Interviewer: A lone arginine on a loop stands out in this acidic, mostly helical site. It belongs to a KilA-N domain-containing protein from an unclassified Okeania.

The target sequence: MHYIEHSVRELVVTQRHSDGYINATKLARAYKNKTGKYKNPNSWFEKDRTNEYIELLSDKTRIEVYHLVEKKGEGKNQQVWIHPKLAVSFAMWLSPEFEMMVSEWVEQWLFTNQKPAIQEPIKLHPYQRVWYERLRLFEEKTKLPKGRWCVFEEVGKLMRNLESNNVSLHE

The starting nanobody: EVQLVESGGGVVQPGGSLRLSCVASRITLSLNNMAWYRQTPGNQRDWLATITKSGKQIYADSVKGRFTVSRDNAKNTVYLQMNSLRPEDTALYYCRDSYSPYWGQGTLVTVSS

What holds them together?

Designer: The structures come from a model, and every binding effect is predicted from them, not measured. Numbering runs sequentially along each chain, with no antibody scheme. The binder's framework residues Arg45 and Asp46 engage that arginine, target Arg62, while its CDR loops lie along the helices. The best design so far is our baseline.

Interviewer: Binder Thr52, in CDR2, hydrogen-bonds to target Asp48. Would Thr52→Asn likely compromise the hold?

Designer: Yes, severely, by prediction. The mutant has no reliable pose. Asparagine can also donate hydrogen bonds, so polarity alone seems insufficient here.

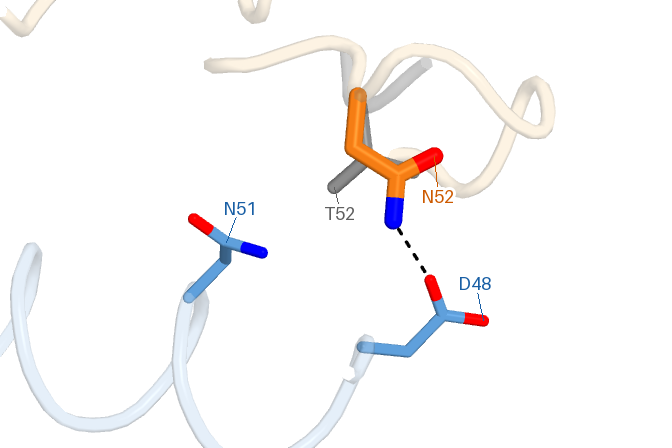
Thr52→Asn near Asp48 and Asn51, with the old side chain gray, the new one orange and target residues blue. In every panel, a dashed line is a polar contact in that particular model; a bond that most other predictions lack is treated as absent in the text.

Interviewer: Tyr99, in CDR3, rests against target Val65 and Val69. Any binding penalty from Tyr99→Trp?

Designer: None; a bonus is predicted, and this becomes the baseline. Tryptophan keeps both valines and reaches target Phe45, Ile54 and Tyr66. Its larger ring probably covers more of this hydrophobic patch.

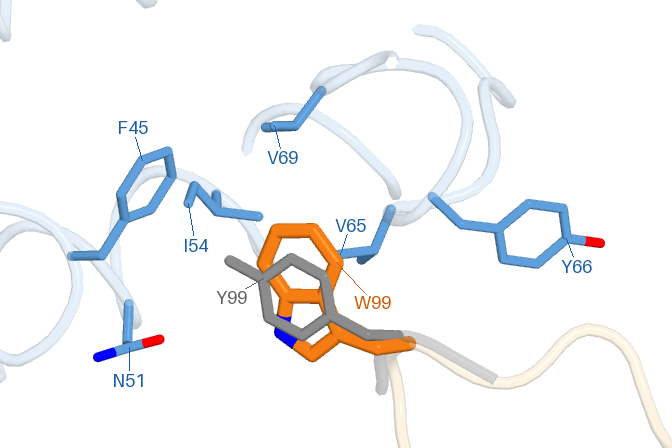
Tyr99→Trp among target Phe45, Asn51, Ile54, Val65, Tyr66 and Val69.

Interviewer: Lys56, in CDR2, leans on target Asp48 and forms a salt bridge with Glu52. I need something at least as good as the baseline. Does Lys56→His clear that bar?

Designer: It is predicted to surpass it, so we keep it. The pose shifts, with histidine still against Asp48 and now hydrogen-bonded to Glu52. A compact ring may serve better than a flexible charged chain.

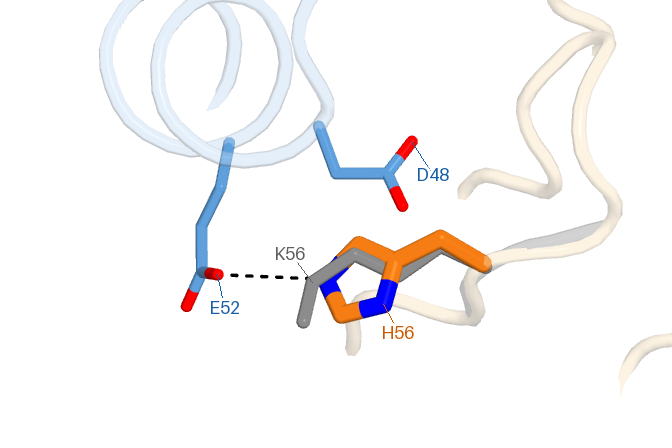
Lys56→His beside target Asp48 and Glu52.

Interviewer: Back to Thr52 and its hydrogen bond to target Asp48. Would Thr52→Leu count as affinity maturation?

Designer: Yes, computed affinity improves, and leucine stays. In a shifted pose, it trades the bond for packing against target Asp48 and Asn51. Since similarly sized asparagine fails, nonpolar contact seems to be what helps.

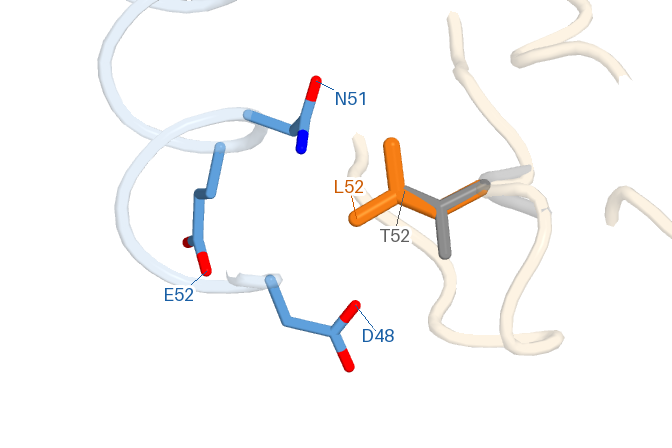
Thr52→Leu near target Asp48, Asn51 and Glu52, with the old binder laid onto the new pose.

Interviewer: Ile58, in CDR2, touches target Glu52, while Asn32 in CDR1 and Tyr102 in CDR3 have no steady partner. Does Asn32→Gly + Ile58→Val + Tyr102→Gln undermine what the baseline does well?

Designer: No, the prediction builds on it, and all three carry forward. The pose moves, valine meets target Glu52 and Leu56, and binder Lys53 loses its salt bridge to target Glu46. The other two positions still make no lasting contact. No single substitution can take the credit.

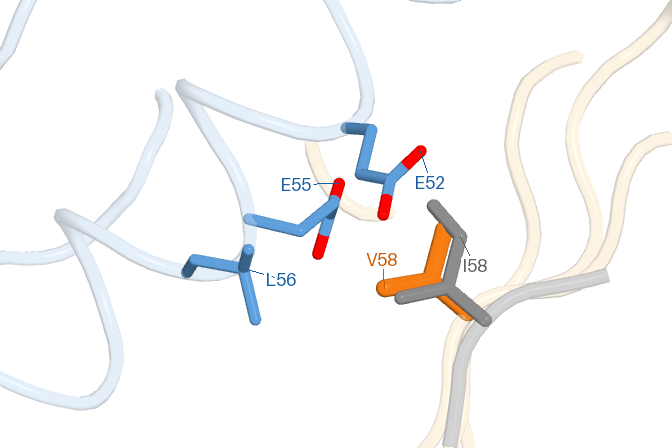
Ile58→Val with target Glu52, Glu55 and Leu56.

Interviewer: Ser30, in CDR1, has no steady contact either. Would Ser30→Asn loosen the grip?

Designer: Unlikely; the predicted hold is about the same, and the baseline keeps serine. Asparagine finds no partner, which probably explains the indifference.

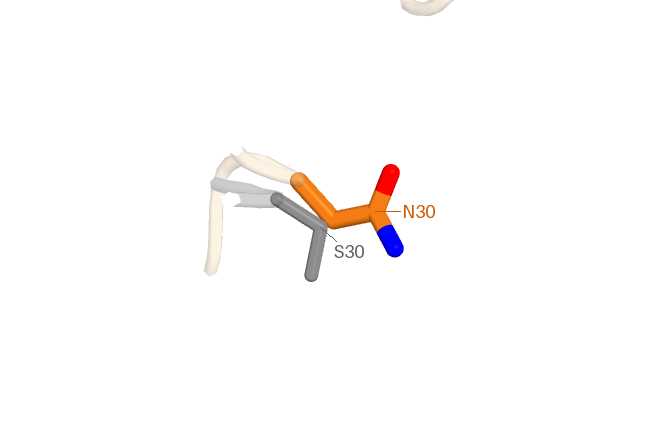
Ser30→Asn, with no target residue close enough to draw.

Interviewer: His56 contacts target Asp48 and Glu52. In CDR3, Ser98 hydrogen-bonds to target Glu55 and Pro101 sits against Tyr66. Any penalty from His56→Tyr + Ser98→Met + Pro101→Tyr?

Designer: Yes, a heavy predicted one, with no dependable pose. All three side chains grow, and methionine cannot replace serine's hydroxyl. Crowding or lost bonding could be responsible, but the effects can't be separated.

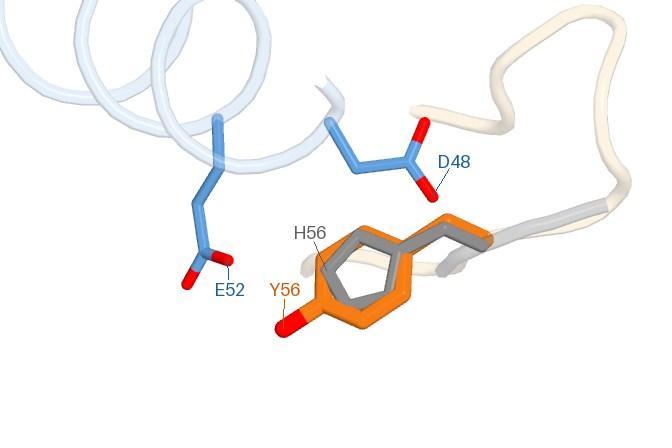
His56→Tyr near target Asp48 and Glu52, with the mutant laid onto the earlier pose.

Interviewer: Asn33, in CDR1, hydrogen-bonds to target Asn51. Does Asn33→Tyr at least match the baseline?

Designer: No, it is predicted to fall far short. The model cannot place it with confidence. A long aromatic side chain probably doesn't fit where a short amide makes that bond.

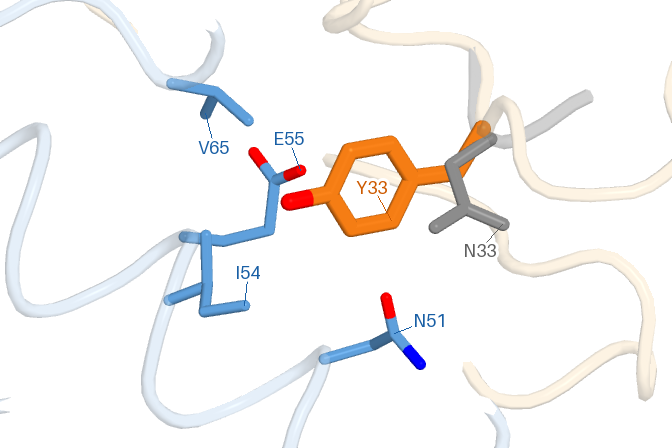
Asn33→Tyr near target Asn51, Ile54, Glu55 and Val65, with the mutant laid onto the earlier pose.

Interviewer: Trp99 now covers target Ile54, Val65, Tyr66 and Val69. Is Trp99→Ala an affinity-maturing change?

Designer: No, it sharply erodes predicted affinity. Alanine only grazes Tyr66. A methyl group presumably leaves most of the hydrophobic patch uncovered.

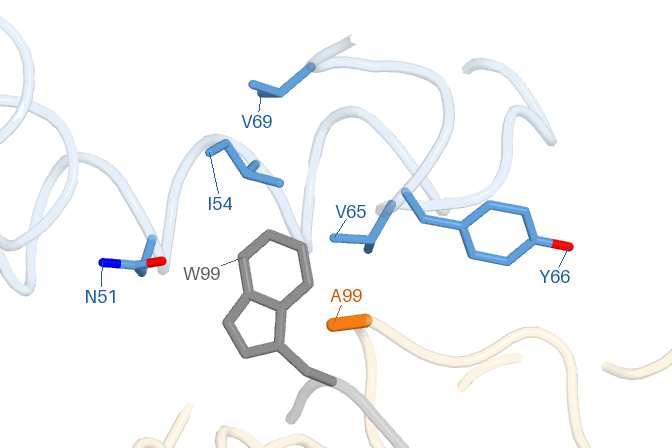
Trp99→Ala with target Asn51, Ile54, Val65, Tyr66 and Val69.

Interviewer: Val58 lies against target Glu52 and Leu56, Pro101 against Tyr66, and CDR3's Arg96 forms a salt bridge with target Glu64. Does Val58→Tyr + Arg96→Lys + Pro101→Leu undercut the baseline?

Designer: Yes, badly, in the prediction, and no credible pose emerges. Lysine keeps the charge but has less reach, while the other two add bulk. Both mutants replacing Pro101 fare poorly, but neither isolates it.

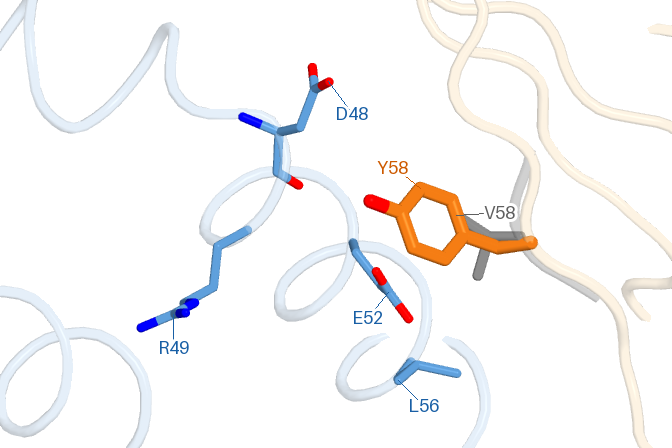
Val58→Tyr near target Asp48, Arg49, Glu52 and Leu56, with the mutant laid onto the earlier pose.

Interviewer: Leu52 nestles against target Asp48 and Asn51. Would Leu52→Tyr likely weaken the hold?

Designer: Yes, a large loss is expected, and the pose becomes uncertain. Taken with threonine and asparagine, this suggests a preference for a medium-sized aliphatic side chain, with little room for tyrosine.

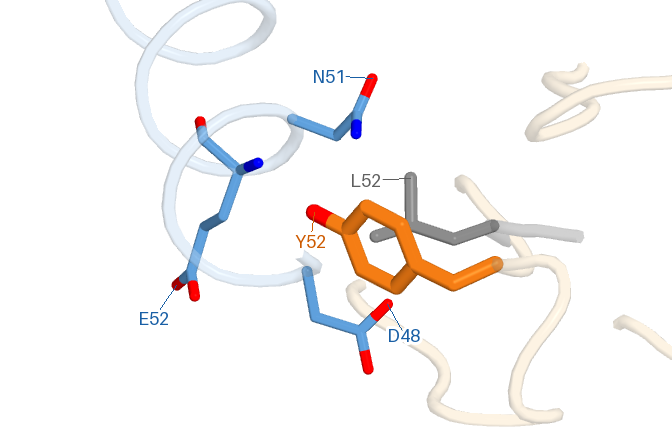
Leu52→Tyr beside target Asp48, Asn51 and Glu52.

Interviewer: Arg96 pairs with target Glu64. Is there a cost to Arg96→Asn alone?

Designer: Yes, a steep predicted penalty. The mutant doesn't settle into a trustworthy pose. Asparagine is short and neutral, so the salt bridge it cannot make is probably an important anchor.

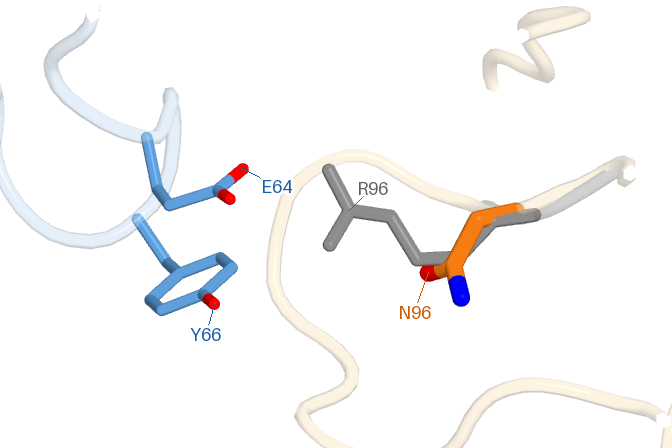
Arg96→Asn near target Glu64 and Tyr66, with the mutant laid onto the earlier pose.

Interviewer: Ser54, in CDR2, hydrogen-bonds to target Asp48. Is Ser54→Ala at least as good as the baseline?

Designer: No, predicted binding falls short, though less drastically. Alanine hardly reaches Asp48. Only a hydroxyl is removed, so that hydrogen bond appears to contribute.

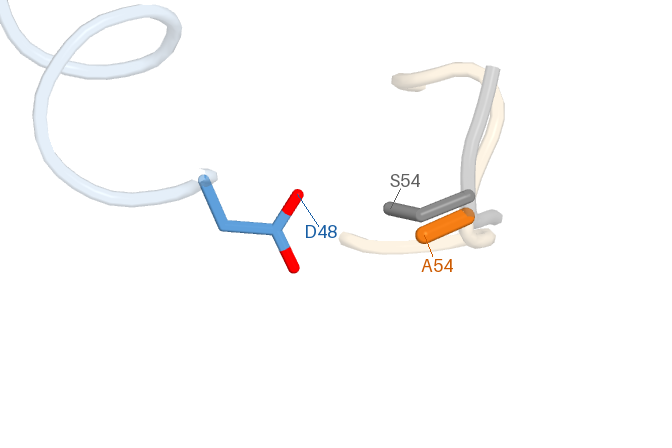
Ser54→Ala beside target Asp48.

Interviewer: Thr50, in CDR2, both hydrogen-bonds to and presses against target Glu55. Would Thr50→Arg mature affinity?

Designer: No, computed affinity drops a long way. Arginine does form a salt bridge with Glu55, but the pose shifts. Despite some new contacts elsewhere, binder Asp46 loses target Arg62, and binder Trp47 leaves target Leu56 and Asp59. The long side chain may gain its ion pair by displacing the framework.

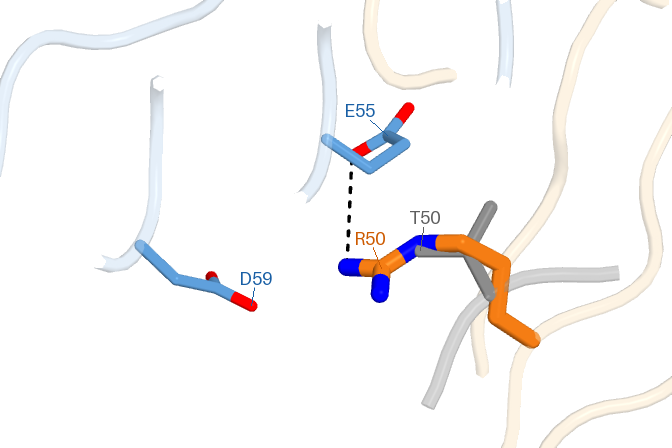
Thr50→Arg with target Glu55 and Asp59.

Interviewer: Ser100, in CDR3, just brushes target Tyr66. Does Ser100→Ile undermine the baseline?

Designer: Yes, it is predicted to do much worse. The pose shifts, yet isoleucine also only skims Tyr66. The contacts don't explain this loss.

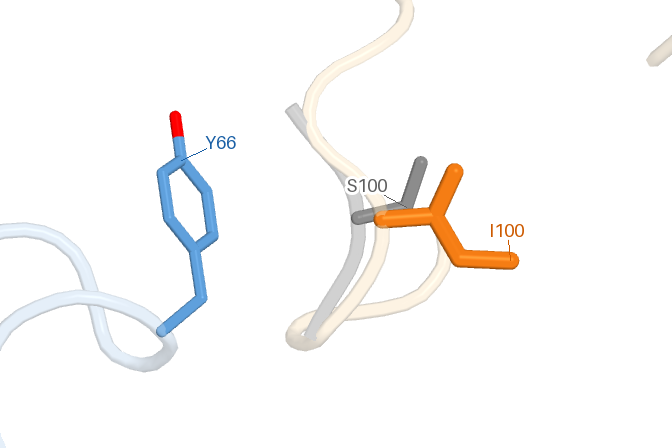
Ser100→Ile near target Tyr66.

Interviewer: Take Thr50 again, bonded to and resting on target Glu55. Would Thr50→Pro compromise the hold?

Designer: Yes, greatly, according to the model. Proline touches Glu55 without the hydrogen bond, and the pose moves. Binder Gln44 gains a hydrogen bond to target Arg62, but Asp46 loses its salt bridge there, and binder Val58 leaves target Leu56. As arginine also breaks that bridge, threonine's size and hydroxyl may together keep the binder seated.

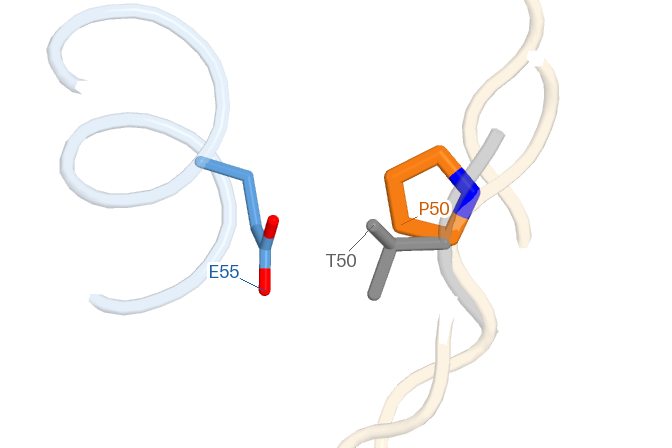
Thr50→Pro beside target Glu55.

Interviewer: Trp99 spans target Ile54, Val65, Tyr66 and Val69. Any penalty from Trp99→Lys?

Designer: Yes, a large one is predicted, with no convincing pose. A charged, flexible chain probably suits this nonpolar surface poorly. Tryptophan beats tyrosine, alanine and lysine, pointing to a need for broad hydrophobic coverage.

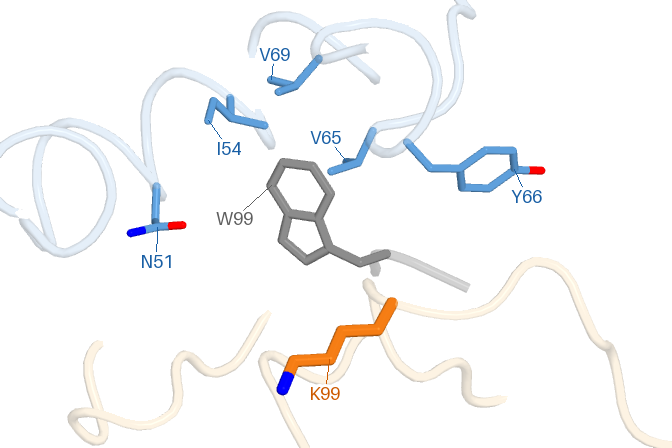
Trp99→Lys near target Asn51, Ile54, Val65, Tyr66 and Val69, with the mutant laid onto the earlier pose.

Interviewer: Which design comes out best overall?

Designer: The one carrying Asn32→Gly + Thr52→Leu + Lys56→His + Ile58→Val + Tyr99→Trp + Tyr102→Gln. It is predicted to bind far better than the start, with a confidently modelled interface.

Its sequence: EVQLVESGGGVVQPGGSLRLSCVASRITLSLGNMAWYRQTPGNQRDWLATILKSGHQVYADSVKGRFTVSRDNAKNTVYLQMNSLRPEDTALYYCRDSWSPQWGQGTLVTVSS

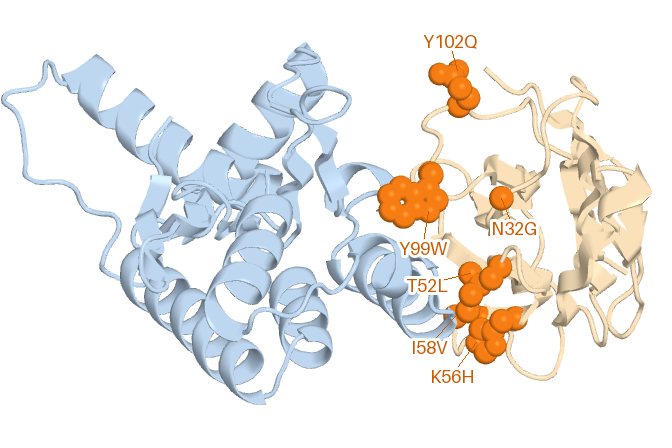
The final complex, with the target pale blue, the binder pale orange and side chains that differ from the start as orange spheres.

Interviewer: So what does this target want from a binder?

Designer: The predictions favor a large aromatic at binder position 99, covering target Ile54, Val65, Tyr66 and Val69. Around target Asp48, Asn51 and Glu52, they favor leucine at binder position 52 and histidine at 56, with short hydrogen-bonding side chains at 33 and 54. Binder Thr50 suits target Glu55, and binder Arg96 supplies the charge for target Glu64. The best model also keeps the framework seated, with binder Asp46 on target Arg62 and binder Trp47 on target Leu56 and Asp59.

They disfavor tyrosine at binder positions 33 and 52, asparagine at 52 and 96, a tiny or charged residue at 99, isoleucine at 100, and arginine or proline at 50. Acidic as the site is, a new salt bridge is not expected to pay if it costs the framework its contacts.